# Fitting a nanobody to a bacterial restriction endonuclease domain

How can a binder cover greasy side chains while satisfying the charges and backbone groups beside them? That is the problem at this site on a bacterial restriction endonuclease domain-containing protein, where a helix and neighbouring strands mix aromatic rings with acidic and basic residues. All structures and changes in binding described here are computed, and none is measured.

The target sequence is: MIEMVKVKIPVRLRGISFENVWAEQLTDGIARIKNIPCYSSKYKYMDVVSFDPETLIIQYMVVEGGYTRPRYIQSTRDPQLELEYWFDKGYLIEFYSRNMYGVCRKRNREEWKRDKEINWRTDLPANCINIYEEASNNGNP

The starting nanobody is: EVQLVESGGGLVQTGDSLRLSCAASGSIYLFSDIAWFRQAPGKQRELVARVTVGGEAEYADFAKVRFTISRDTAKQTVYLQMSSLRPEDTAVYYCAVLQASYDYWGQGTQVTVSS

This is the structural model for those sequences.
Amino acid sequence: MIEMVKVKIPVRLRGISFENVWAEQLTDGIARIKNIPCYSSKYKYMDVVSFDPETLIIQYMVVEGGYTRPRYIQSTRDPQLELEYWFDKGYLIEFYSRNMYGVCRKRNREEWKRDKEINWRTDLPANCINIYEEASNNGNP
Amino acid sequence: EVQLVESGGGLVQTGDSLRLSCAASGSIYLFSDIAWFRQAPGKQRELVARVTVGGEAEYADFAKVRFTISRDTAKQTVYLQMSSLRPEDTAVYYCAVLQASYDYWGQGTQVTVSS
């Protein structure tokens, strides 16, 4: 059964302690992020994360989803034109307001290699590898 | 803002088909995943299906074979085609925009499946 849950990403902004994202719960306390986060760059669209079922706060990264860090854009253009432009370029788009949105896409092979080597610093628990295979295949066990 | 209006519910017999519609207002609808949830009396609200902005669909296990979600961007409408209905499908069906910052839910439409 697919179960959707809103989980909380801790953020360091004045007056804001968390931002919410929808996530697909894969198993107890483990979910795949299904929004492009607005304030955090640590957790990204399609990342698999651990969260506390009582507080719904994300605890750590389990598996990277393989999407780029979002680019945030402020625009007054017709939102339909923005959607068509970015979809034509192979991006996903999420609007946070009528004139602010984020875009991201799946990393290509060279970006994936570079990004894996440079800066992903979250320690993974030893038991997360099985979840990575399931999450990466997205319904192709 | 976004307003969601469900329609198409009703009383039907076991084995019947029904198509639910979720009409959305506001441009943000075009840019968010839309989902159908259901809630039977005394039970928790559960996901039925969701459709991405790009038209890809995902289903709960009970729905994979019998239900189809689709979206018509031109009409700003998402549909849930339900086939082979069973009494356990009796519930209020809600559509929702899966937007991070706000909870956008419709008012719900009742589906009742009799023996």
């Amino acid at each position: 059964m697919i179960e959707m849950v809103k989980v909380k990403i801790p953020v360091r902004l004045r007056g804001i302690s968390f931002e919410n994202v929808w996530a697909e719960q894969l198993t107890d306390g483990i979910a795949r992020i299904k929004n492009i986060p607005c304030y955090s760059s640590k957790y990204k669209y399609m990342d698999v994360v651990s969260f506390d079922p009582e507080t719904l706060i994300i605890q750590y990264m389990v598996v990277e989803g393989g999407y780029t860090r979002p680019r945030y854009i402020q625009s007054t253009r017709d939102p339909q034109l923005e959607l068509e432009y970015w979809f034509d370029k192979g991006y996903l788009i999420e609007f946070y307001s009528r004139n602010m949105y984020g875009v991201c896409r799946k990393r290509n092979r060279e970006e994936w290699k570079r990004d894996k080597e440079i800066n992903w610093r979250t320690d993974l628990p030893a038991n997360c590898i099985n979840i990575y295979e399931e999450a990466s295949n997205n319904g192709n066990p | 803002e976004v307003q969601l209006v469900e329609s198409g519910g009703g009383l039907v017999q076991t084995g019947d088909s029904l198509r639910l519609s979720c009409a959305a207002s506001g441009s943000i609808y075009l840019f968010s995943d839309i989902a159908w949830f259901r809630q039977a009396p005394g039970k928790q609200r559960e996901l039925v299906a969701r459709v991405t902005v790009g038209g890809e669909a995902e289903y709960a296990d009970f729905a994979k074979v019998r239900f189809t979600i689709s979206r018509d961007t031109a009409k700003q409408t998402v549909y849930l085609q339900m086939s082979s209905l069973r009494p356990e499908d009796t519930a209020v069906y809600y559509c929702a925009v899966l937007q991070a910052s706000y909870d956008y839910w419709g008012q719900g439409t009742q589906v009742t499946v009799s023996s």

Numbering runs sequentially along each chain and follows no antibody scheme. At the start, the nanobody's CDR1 and CDR2 loops meet the target helix bearing L83 and F87, while CDR3 lies against target K6, W22, N35 and F95. Each candidate adds mutations to the running best and is compared with it.

## 1. What does L30R/G54R/A100S do to the starting design?

The modelled interface improves greatly, and this candidate becomes the running best. In CDR1, L30 only grazes target L83, whereas R30 forms a salt bridge with target E84 and packs on F87. In CDR2, R54 also lies against F87 and hydrogen-bonds to its backbone. Arginine plausibly suits this helix because it offers both a long stem and a charged tip.

In CDR3, S100 gives up alanine's backbone bond to target K6 but bonds to N35 and E94. The pose shifts too, so no single mutation can take the credit.

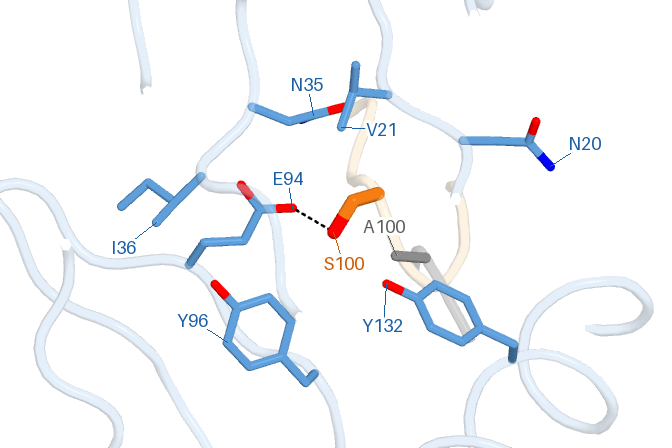
A100S is shown near target N35, E94 and Y96, with the old side chain gray, the new one orange and target residues blue. These views use one predicted model apiece and draw its polar contacts as dashes; some don't hold up in repeat predictions, and the text doesn't count them.

## 2. How does Y59W/Q99S/S101L fare?

The modelled interface deteriorates, so the mutations are dropped. In CDR3, the shorter S99 loses glutamine's hydrogen bond to the backbone of target F95, while L101 packs on target Y96 as serine did. Position 59, in CDR2, merely brushes target I2 either way. The pose moves and binder R30 loses its hold on target E84 and F87, which may add to the cost.

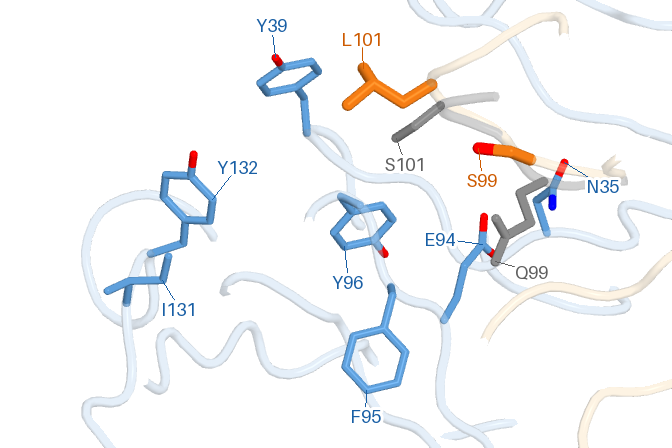
Q99S and S101L are shown with target N35, E94, F95 and Y96.

## 3. What follows from S32T/D33T/L98P/S100F?

A severe deterioration follows in the model, which finds no reliable pose, and the running best stands. CDR1 residues S32 and D33 have little contact to lose. In CDR3, however, L98 packs on target W22 and bonds through its backbone to N35, and S100 bonds to target E94. Proline lacks a backbone NH and phenylalanine lacks serine's hydroxyl, so either could disrupt this arrangement.

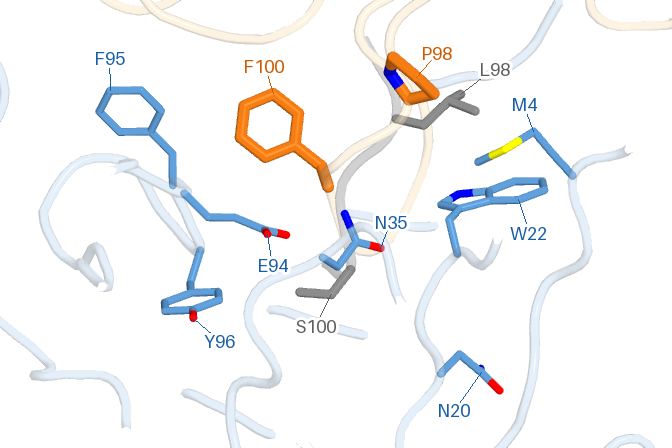
S100F and L98P, with the variant laid onto the earlier pose, appear beside target W22, N35 and E94.

## 4. Where does F31M/Y102Q/D103F lead?

Here the modelled interface deteriorates sharply, leaving no trustworthy placement and nothing to keep. In the running best, F31 of CDR1 rests on target L83, E84, F87, I93 and F95. D103 of CDR3 pairs with target K6 and hydrogen-bonds to W22, while its neighbour Y102 contributes little contact. Removing both the ring at 31 and the charge at 103 probably weakens separate anchors at once.

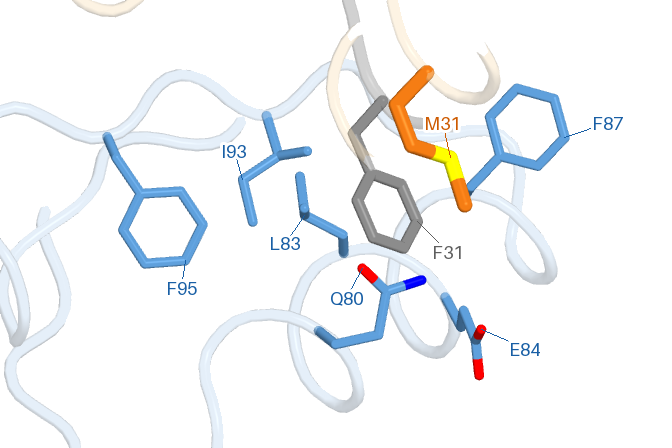
F31M is shown among target L83, F87, I93 and F95.

## 5. What about S100D/Y102F/D103A, all in CDR3?

The modelled interface deteriorates heavily, with no dependable pose, and the candidate is discarded. A103 cannot make aspartate's salt bridge to target K6, and D100 would put a negative charge where serine bonds to acidic target E94. Either seems a likelier cause than the mild change at 102.

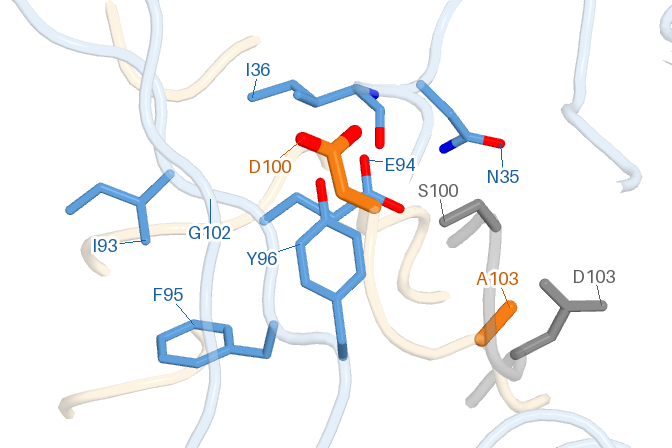
S100D and D103A, with the variant laid onto the earlier pose, appear with target N35, E94 and Y96.

## 6. What comes of F31Y/Y59S/Y102S?

The modelled interface holds about level, and the running best stays. Y31 keeps most of phenylalanine's packing and adds hydrogen bonding to target E84, suggesting that either ring fits here. The tyrosines at 59 and 102 scarcely touch the target, which may explain why serine is tolerated at both.

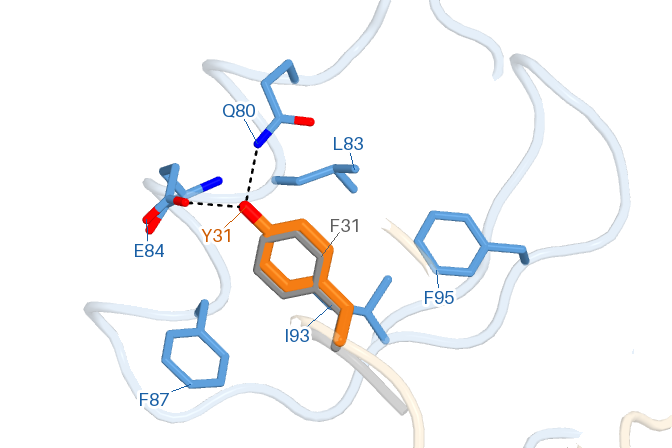
F31Y is shown with target L83, E84, F87, I93 and F95.

## 7. How does the interface respond to I28T/S32Q/V53A/S101G?

It improves in the model, and these mutations carry forward. In CDR1, T28 and Q32 both pack on target F95, where I28 had no steady contact and S32 only a glancing one. In CDR2, A53 still reaches target F87, and neighbouring R54 gains contact with target G90. G101 gives up packing on target Y96. Better coverage of F95 may outweigh that loss, though the mutations are not tested separately.

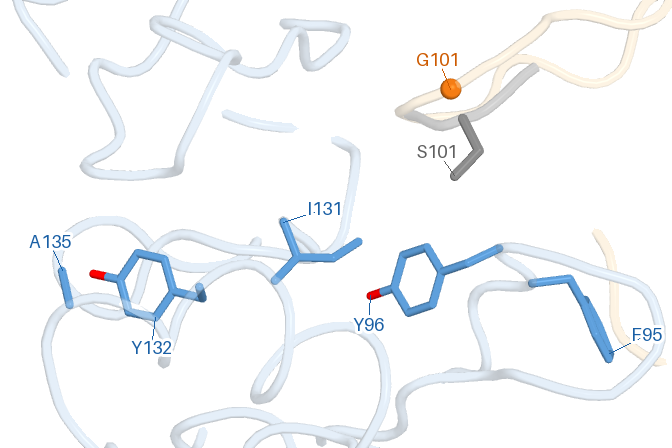
S101G is shown near target F95, Y96 and Y132.

## 8. What happens with R30S/R50S/Y59R?

The modelled interface deteriorates, and the candidate is set aside. S30 loses arginine's packing and salt bridge with target E84. In CDR2, S50 removes a positive charge that sat close to target K34, and R59 remains at the fringe near I2. Any relief from repulsion apparently fails to make up for the lost charge pair.

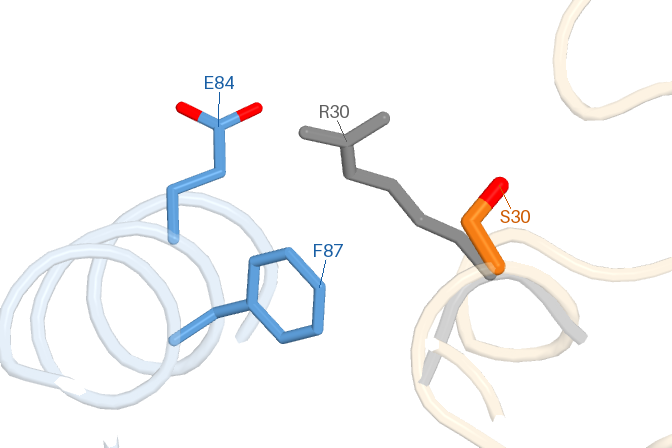
R30S is shown beside target E84 and F87.

## 9. And with R30K/R50Q/Y59S?

This time the modelled interface is essentially unchanged, so the running best remains. K30 preserves the salt bridge with target E84 and packs on F87, suggesting that lysine can stand in for arginine. Neither Q50 nor S59 makes steady contact. The like-charge pairing with target K34 disappears, but so does the salt bridge from binder E58 to K34, and the two may offset each other.

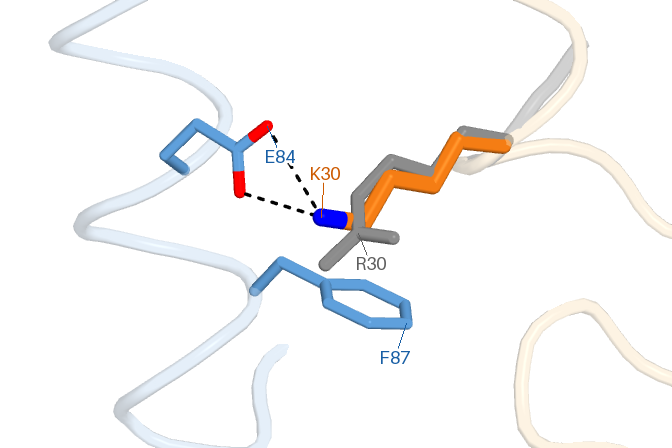
R30K is shown with target E84 and F87.

## 10. What is the effect of A53W/R54W/L98M?

The modelled interface deteriorates steeply, and none of these is kept. W53 extends its packing to target L83 and I93, and M98 adds target M4. Yet W54 loses arginine's hydrogen bonds to the backbone of target F87 and Y91, and binder R30 and F31 lose contact with target E84. The extra hydrophobic bulk seems a poor trade for those interactions.

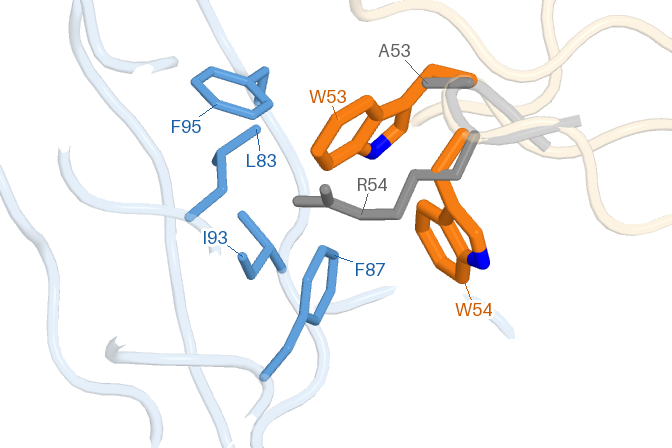
R54W and A53W, with the old binder laid onto the new pose, appear beside target L83, F87, I93 and F95.

## 11. How does T28V/R30N/F31I fare in CDR1?

The model shows a large deterioration, leaving the running best in place. V28 packs on target P79 instead of F95, neutral N30 loses the salt bridge to E84, and I31 retains only L83 and F95. Binder Q32 and A53 also lose their packing, and R54 its bond to the target F87 backbone. Loosening CDR1 appears to unsettle CDR2 as well.

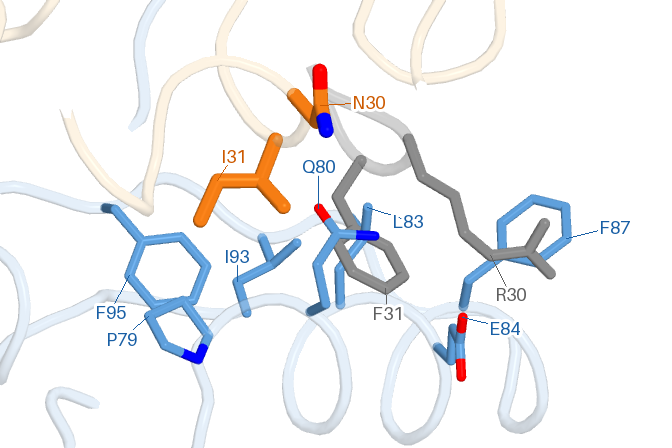
F31I and R30N are shown with target L83, E84, F87 and F95.

## 12. What does R30H/R50Q/Y59W bring?

It brings a deterioration of the modelled interface and is not retained. H30, shorter and usually uncharged, packs on target F87 but makes no salt bridge with E84. Q50 and W59 only skim target K34 and I2, respectively. Candidate 9 carries Q50 without a net cost, so the lost charge at 30 is the leading suspect, although W59 is not cleared.

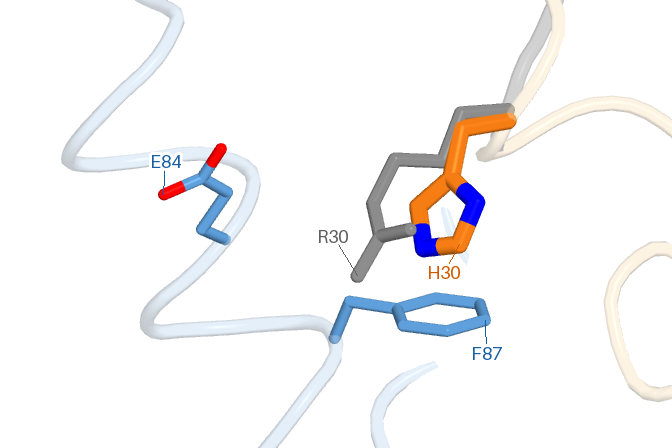
R30H is shown next to target E84 and F87.

## 13. Where does F31M/S100R/D103Q leave the design?

The modelled interface deteriorates drastically, with no credible pose, and the running best is unaffected. M31 removes the ring lying against the target helix, and Q103 removes the charge that pairs with target K6. R100 could in principle pair with target E94, but may be too bulky for serine's place against N35. Their separate effects cannot be told apart.

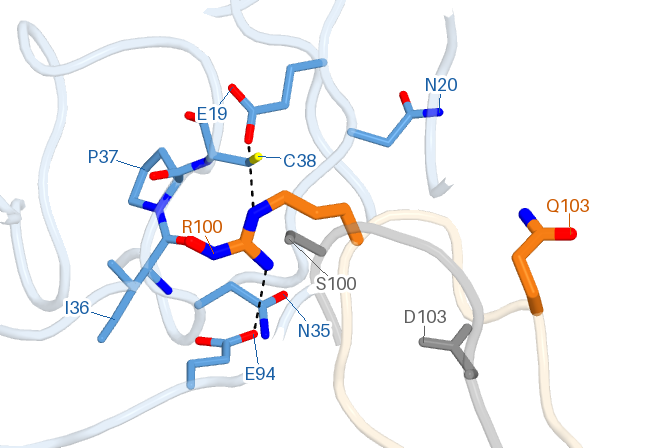
S100R and D103Q are shown with target E19, N35 and E94.

## 14. What results from Y29F/Q99R/Y102P?

The modelled interface improves, giving a new running best. Q99 has only faint contacts at this stage, whereas R99 bonds through its backbone to target K6 and also hydrogen-bonds to the backbone of target Y96. Binder S100 gains a bond to target E19. Positions 29 and 102 make no steady contact before or after, so any contribution is probably indirect, perhaps through proline stiffening CDR3.

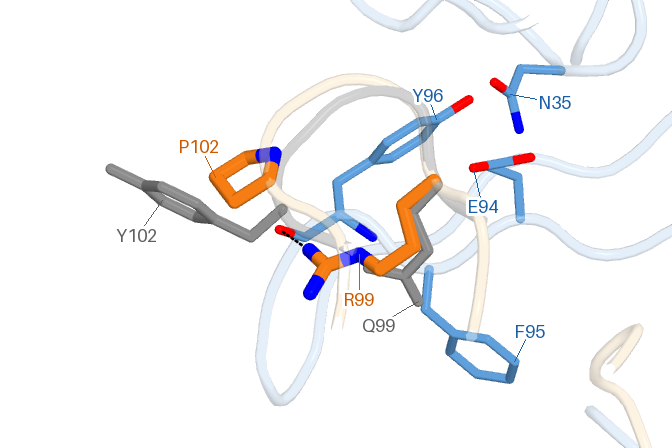
Q99R and Y102P are shown with target N35, E94, F95 and Y96.

## 15. What does F31I/R50K/Y59Q/R99Q do?

The modelled interface deteriorates, and these mutations are left behind. I31 keeps target L83 and I93 but loses E84, F87 and F95. Q99 bonds through its backbone to target K6 and W22 but loses the link to Y96. K50 gains packing on target I2 and M4 while still facing the like charge of K34, and Q59 stays peripheral. As in candidate 11, binder Q32 and A53 lose their packing, hinting that the ring at 31 helps seat both loops.

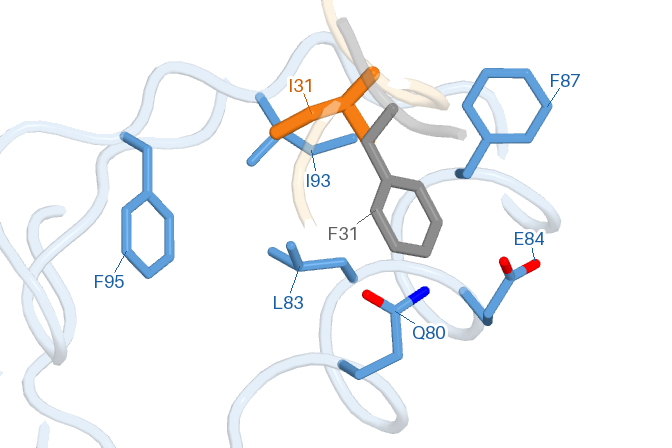
F31I is shown among target L83, E84, F87, I93 and F95.

## What the predictions favor

The best design overall is candidate 14, which combines its own mutations with those of candidates 1 and 7. Its modelled interface is confidently predicted and greatly improved over the start.

Its sequence is: EVQLVESGGGLVQTGDSLRLSCAASGSTFRFQDIAWFRQAPGKQRELVARVTARGEAEYADFAKVRFTISRDTAKQTVYLQMSSLRPEDTAVYYCAVLRSGPDYWGQGTQVTVSS

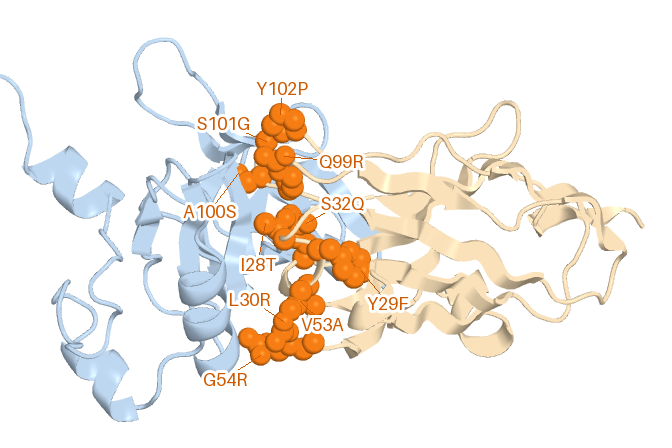
The whole final complex is shown with the target pale blue, the binder pale orange and side chains that differ from the start as orange spheres.

Around the target helix, the predictions favor phenylalanine or tyrosine at binder position 31, against target L83, F87, I93 and F95, and arginine or lysine at 30 to pair with target E84. They also favor a small residue at 53, arginine at 54 to reach the backbone of target F87 and Y91, and T28 and Q32 against target F95.

In CDR3, the favored arrangement has L98 on target W22, R99 reaching the target Y96 backbone, a small polar S100 near target E19, N35 and E94, G101 bonding through its backbone to target K6 and N20, and acidic D103 paired with K6. Binder positions 50, 59 and 102 appear more permissive.

Because the mutations come in groups, these preferences are inferences. The predictions argue against removing the ring at 31, the positive charge at 30 or the negative charge at 103, and against putting tryptophans at 53 and 54 or a bulky or charged side chain at 100.